# Nanobody substitutions against a cation:proton antiporter regulatory subunit

The target was the cation:proton antiporter regulatory subunit from *Staphylococcus delphini*.

Target sequence: MRKQMLVDWIKVGQLSPLKDMNIEQAEHRVPNGVNIVGISRGSDIIPKPDSSERIHEGDILLVIGYNDAVSEFEAVCRPQG

Starting nanobody (numbered sequentially): QVQLQESGGGLVQAGGSLRLSCAASGRTDNLKVMGWFRQAPGKEREFVAAVTLQRGSTYYADSVKGRFTISRDNAKNTVFLQMNSLKPEDTAVYYCAGLVITLEGGEYNVYMYWGKGTQVTVSS

A model of the two together, with the target as the first chain:
């Protein structure tokens, strides 16, 4: 049975291991992976970020994936200082 | 193919309120996010607010946080932007945006659609 696909906003916390990873590395950080389809950074929006774009602390990521993968990805993003 | 239609713009005095609406029509089955951008004369278009249609998760630009509220009515494929405590610097054309995401053959296709915009003018 296929799992349900979700799209959600996820903030990158200060202590997240995603800080300074590129998009490709971050997308494969969890089992089954997710896709990052946008980055909100300050007043800027980066739609369809290039795979080499680096993730900064405080970014808000627009993420799509199966519900389990999105939940695991949020947990990786969550650590704050 | 998604069509977005804004309404609710107008002229209002500082401190006042307006409510914008955006209705989506057409092929909305895979419409996943709706939101608002704005553009003032001589400035770049900037993000205002967005909501995910499945979970209802909201995100706001810092400049509007606490004053604007985005909400949705999924039965009508419509989002609203309640704008309170308006300031002259909120004067802009407000654009509705929609994000359609499809999965085909294991690959995502991402399409962004824009409305024609609605003018909001806040006088002092």
């Amino acid at each position: 049975m296929r799992k349900q696909m979700l799209v959600d906003w996820i903030k990158v916390g200060q202590l997240s291991p995603l800080k300074d990873m590129n998009i490709e590395q971050a997308e494969h950080r969890v089992p089954n992976g997710v896709n990052i389809v946008g980055i909100s950074r300050g007043s800027d929006i980066i739609p369809k970020p290039d795979s080499s774009e680096r993730i900064h602390e405080g970014d808000i990521l627009l993420v799509i994936g199966y519900n389990d993968a999105v939940s695991e990805f949020e947990a990786v993003c969550r650590p704050q200082g | 193919q998604v069509q977005l239609q804004e309404s609710g713009g107008g002229l209002v005095q500082a401190g006042g309120s307006l409510r914008l609406s955006c209705a989506a029509s057409g092929r909305t089955d895979n419409l996943k996010v709706m939101g608002w951008f704005r553009q003032a004369p001589g400035k770049e278009r900037e993000f205002v607010a967005a909501v995910t249609l499945q979970r209802g998760s909201t995100y706001y630009a810092d400049s509007v946080k606490g004053r604007f509220t985005i909400s949705r009515d999924n039965a009508k494929n419509t989002v609203f932007l309640q704008m309170n405590s308006l300031k002259p610097e909120d004067t802009a054309v407000y654009y509705c945006a929609g994000l359609v995401i499809t999965l085909e053959g294991g690959e995502y296709n991402v399409y962004m659609y824009w409305g024609k915009g609605t003018q909001v003018t806040v006088s002092s």

All structures and binding effects described here were computed, not measured.

## 1. L103I

The CDR3 substitution L103I left predicted affinity essentially unchanged. L103 had no consistent contact with the target, and isoleucine only grazed target M5, suggesting a peripheral position. New contacts formed elsewhere, including a backbone hydrogen bond between binder F47 and target S43, but brought no net benefit. The starting design remained the current lead.

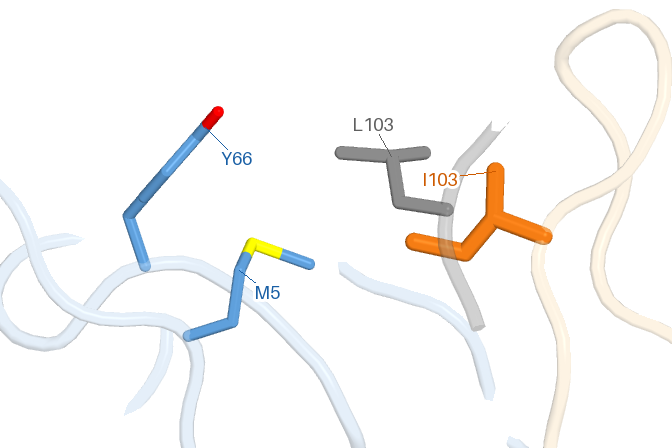
L103I near target M5 and Y66, with the old side chain in gray, the new one in orange and target residues in blue. Here and below, any dashes link polar atoms that lie close in one sampled model; a bond that most other predictions lack is treated as absent in the text.

## 2. Y59H

Predicted affinity was higher with Y59H in CDR2. Like tyrosine, histidine lay against target W9, S40 and I60 and hydrogen-bonded to S40. Binder F47 gained a backbone hydrogen bond to target S43, while binder T52 lost contact with target D8. The smaller ring may have fitted this partly polar site more comfortably, although its unchanged partners did not explain the gain. This variant became the current lead.

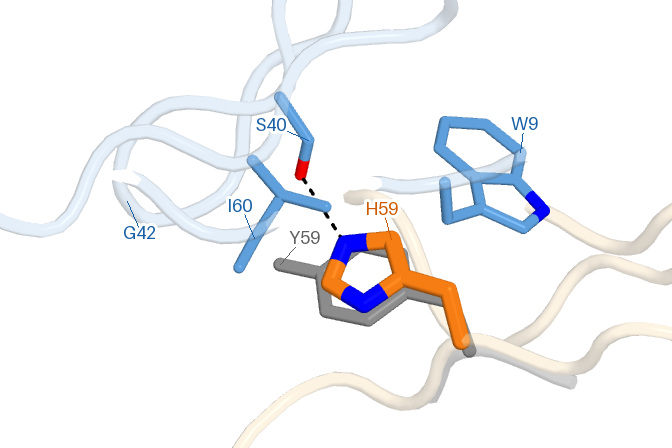
Y59H with target W9, S40, G42 and I60.

## 3. K32Y

K32Y, in CDR1, made little difference to predicted affinity. Both side chains rested on target V7, so the ring apparently offered no more than the hydrocarbon stem of lysine. Binder I101 lost its own contact with that valine. K32 was retained.

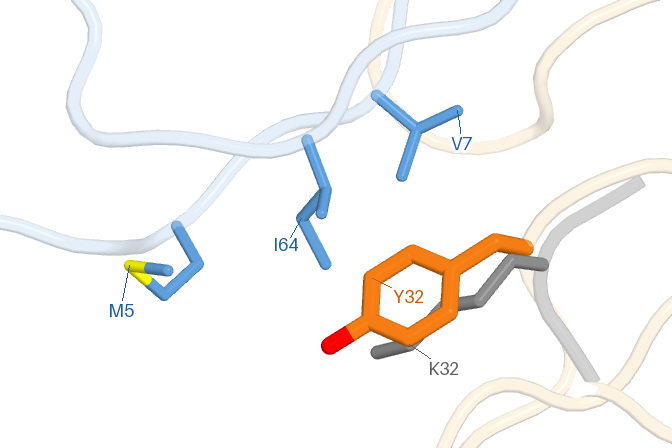
K32Y with target M5, V7 and I64.

## 4. Y108F

With Y108F in CDR3, predicted affinity stayed about level. Phenylalanine preserved the packing against target M5, N35 and I64, which suggested that the tyrosine hydroxyl contributed little. The current lead kept Y108.

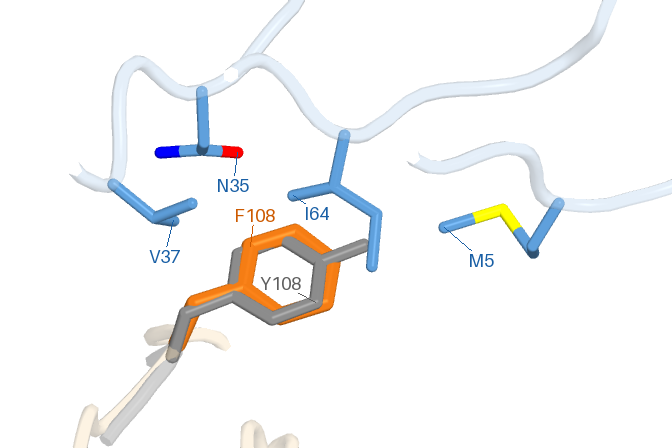
Y108F with target M5, N35, V37 and I64.

## 5. T52I

The CDR2 substitution T52I lowered predicted affinity. Threonine had touched only target V7, whereas isoleucine also reached D8, W9 and L62. Binder M112 gained contact with target P47, and binder I101 lost target V7. The additional contacts did not help, possibly because the larger side chain crowded this stretch of target strand. The substitution was dropped.

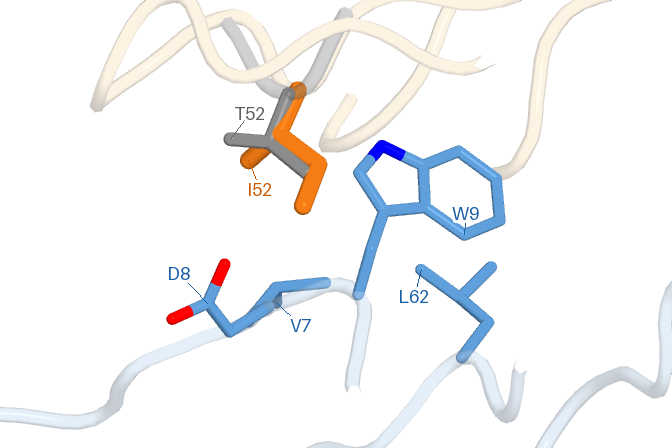
T52I with target V7, D8, W9 and L62.

## 6. S57Y

For S57Y, in CDR2, predicted affinity was lower than that of the current lead. Serine had formed a hydrogen bond to target D8. Tyrosine could not be placed reliably, so its contacts were unknown, though a long aromatic side chain would be unlikely to reproduce that short-range bond. Serine stayed.

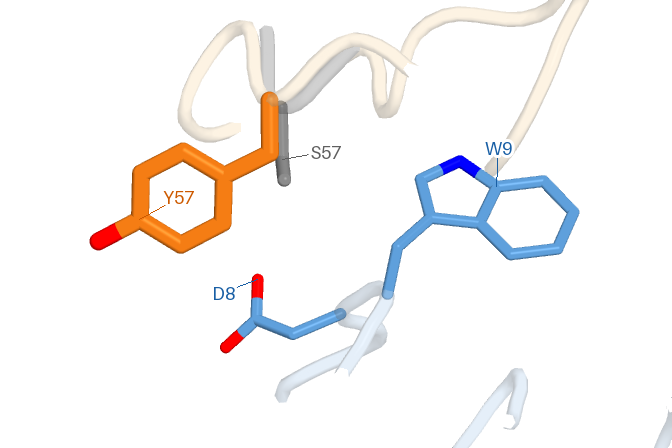
S57Y with target D8 and W9.

## 7. L99M

L99M in CDR3 gave much higher predicted affinity. Leucine had scarcely reached target L62, while methionine packed against it. The longer, flexible side chain probably closed a gap over this hydrophobic strand residue. The variant, carrying Y59H and L99M, became the current lead.

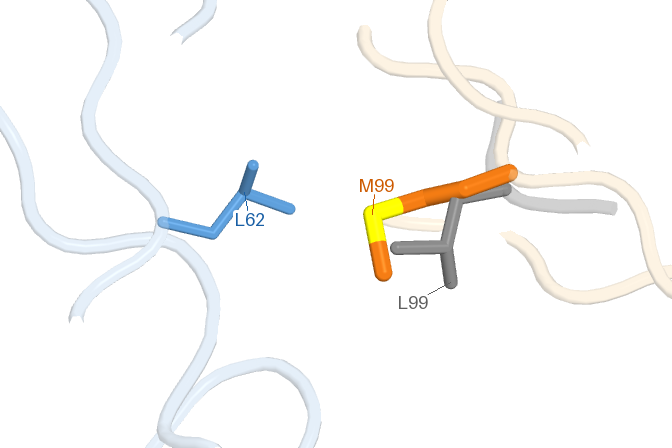
L99M with target L62.

## 8. H59Y

Predicted affinity was far lower after the CDR2 reversion H59Y. Tyrosine still met target W9, S40 and I60 but lacked the hydrogen bond to S40. Hydrogen bonds from binder S57 to target D8 and binder N109 to target K48 did not compensate. Tyrosine had bonded to S40 in the starting design, so the missing bond was at most a partial explanation. Both comparisons favored histidine, which was kept.

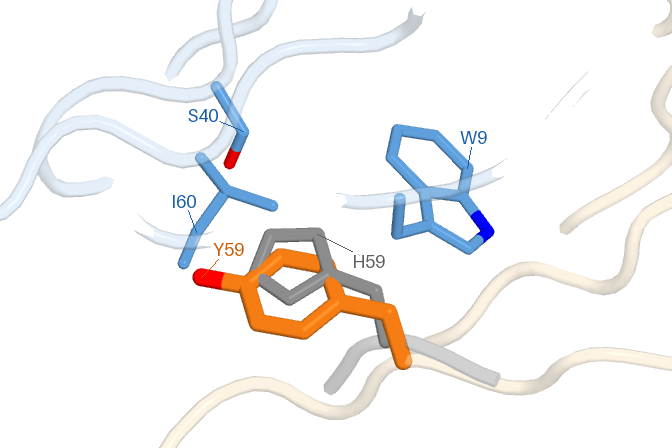
H59Y with target W9, S40 and I60.

## 9. T52V

T52V, in CDR2, had no appreciable effect on predicted affinity. Valine, nearly identical to threonine in shape, kept the contacts that T52 now made with target V7 and W9. Binder S57 and N109 gained hydrogen bonds to target D8 and K48, respectively. Size seemed to matter more here than the hydroxyl, and the current lead was unchanged.

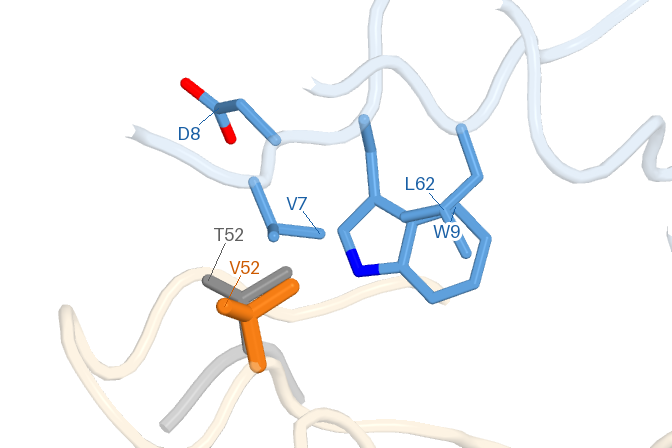
T52V with target V7, D8, W9 and L62.

## 10. T52R

A large drop in predicted affinity followed T52R at the same CDR2 position. Threonine had sat against target V7 and W9, whereas the placement of arginine was uncertain. Together with the isoleucine and valine results, this pointed to a confined, largely nonpolar site unsuited to a long, charged side chain. T52 was retained.

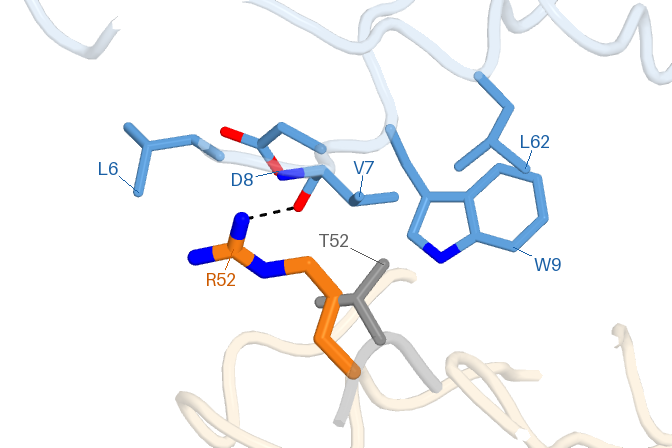
T52R with target L6, V7, D8, W9 and L62.

## 11. R55L

R55L in CDR2 raised predicted affinity. Arginine had packed against target L6 and formed a salt bridge with D8. Leucine gave up the charge pair but packed against both residues, and binder S57 regained its hydrogen bond to target D8. Nonpolar packing, with serine supplying a polar partner for the aspartate, may have been worth more than the salt bridge. R55L joined Y59H and L99M in the current lead.

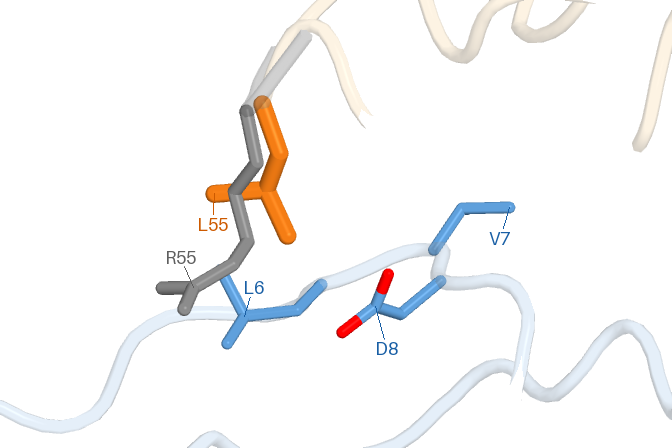
R55L with target L6, V7 and D8.

## 12. E107R

Predicted affinity was lower with the CDR3 charge reversal E107R. Glutamate had formed a salt bridge with target K48, and arginine found no stable partner. Losing that pair and placing a positive charge near the lysine probably accounted for the decline. E107 was kept.

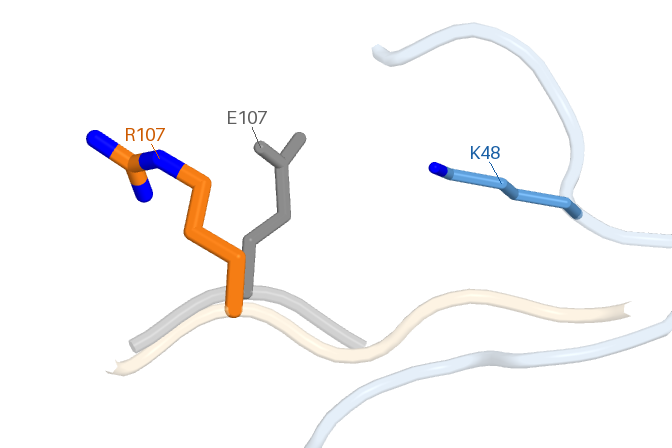
E107R with target K48.

## 13. Y108R

Y108R, in CDR3, reduced predicted affinity sharply. Tyrosine had packed against target N35 and I64, with its backbone hydrogen-bonded to K48. Arginine kept N35 and formed a salt bridge with target E27, but lost the other two contacts. The bridge between binder E107 and target K48 also disappeared. The new charge pair apparently could not replace the aromatic packing and the K48 interactions, and the variant was discarded.

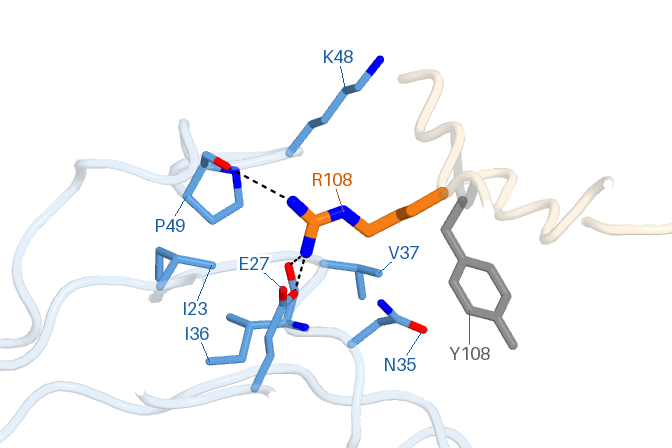
Y108R with target I23, E27, N35, I36, V37, K48 and P49.

## 14. S57W

The CDR2 variant S57W had much lower predicted affinity. Serine had hydrogen-bonded to target D8 and, through its backbone, to W9. Tryptophan merely leaned on D8, while binder T52 lost target W9 and binder L55 lost target D8. The bulky ring probably pushed the loop away from the target strand, consistent with the decline for tyrosine. S57 remained.

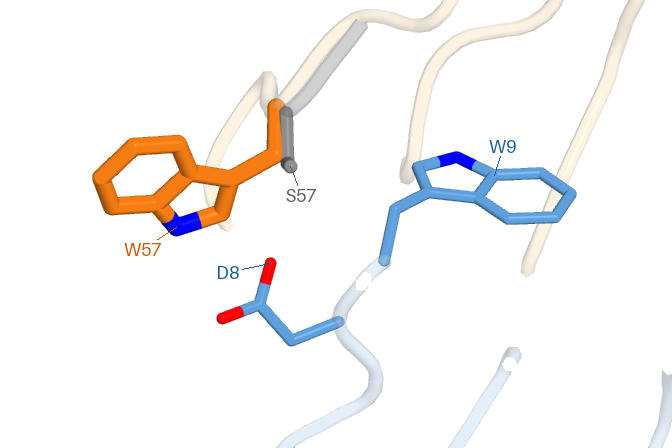
S57W with target D8 and W9.

## 15. V110F

With V110F in CDR3, predicted affinity fell steeply. Phenylalanine contacted target V37 and K48 just as valine had, and binder I101 gained contact with target I64. However, binder E107 lost its salt bridge to target K48, suggesting that the larger side chain disturbed the arrangement around the lysine. Valine was retained.

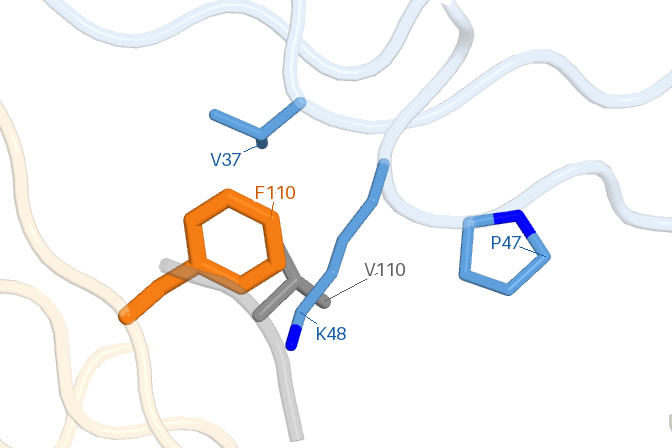
V110F with target V37, P47 and K48.

## 16. Y108F

Repeated on the current lead, Y108F in CDR3 again left predicted affinity about the same. Phenylalanine kept target N35 and I64 and added M5, but lost the backbone hydrogen bond to K48. Binder Q54 also lost its hydrogen bond to the backbone of target M5. These changes may have offset one another, and the substitution was not adopted.

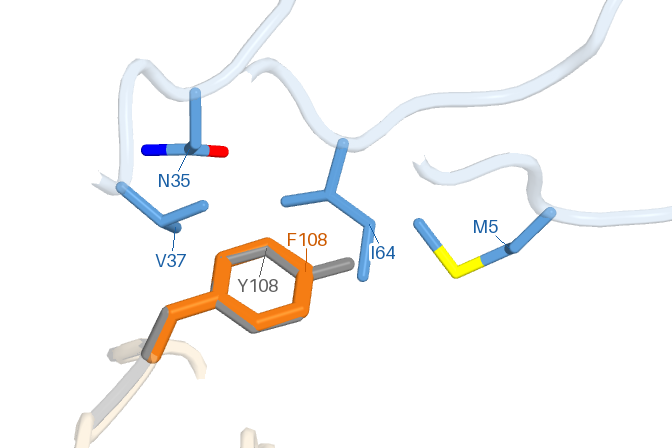
Y108F with target M5, N35, V37 and I64.

## Final design and target preferences

The best design combined R55L, Y59H and L99M. Its interface was modelled with confidence, and its predicted affinity was much higher than that of the starting nanobody.

Final sequence: QVQLQESGGGLVQAGGSLRLSCAASGRTDNLKVMGWFRQAPGKEREFVAAVTLQLGSTHYADSVKGRFTISRDNAKNTVFLQMNSLKPEDTAVYYCAGMVITLEGGEYNVYMYWGKGTQVTVSS

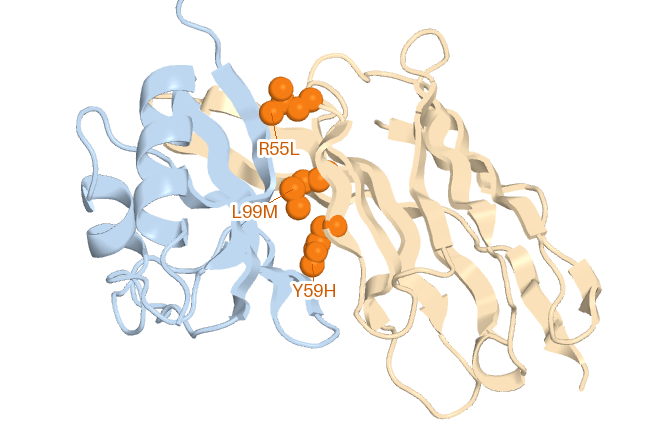
The final complex, with the target in pale blue, the binder in pale orange and side chains that differ from the start as orange spheres.

Along the target strand from M5 to W9, the predictions favored compact CDR2 side chains: threonine or valine at binder position 52, leucine at 55, and serine at 57 to hydrogen-bond with target D8. Histidine was preferred to tyrosine at binder position 59, against target W9, S40 and I60.

In CDR3, they favored methionine at position 99 to reach target L62, an aromatic ring at 108 over target N35 and I64, and valine at 110 beside target V37 and K48. Glutamate at 107 paired with target K48, and every variant that broke this bridge had lower predicted affinity. Binder F37 and F47, in the framework, covered target I45 but were not varied. Binder positions 32 and 103 tolerated the substitutions tried without gain.

The predictions disfavored added bulk at binder positions 52, 57 and 110, and arginine at 52, 107 and 108. Overall, they favored close nonpolar packing that preserved the polar contacts with target D8, S40 and K48.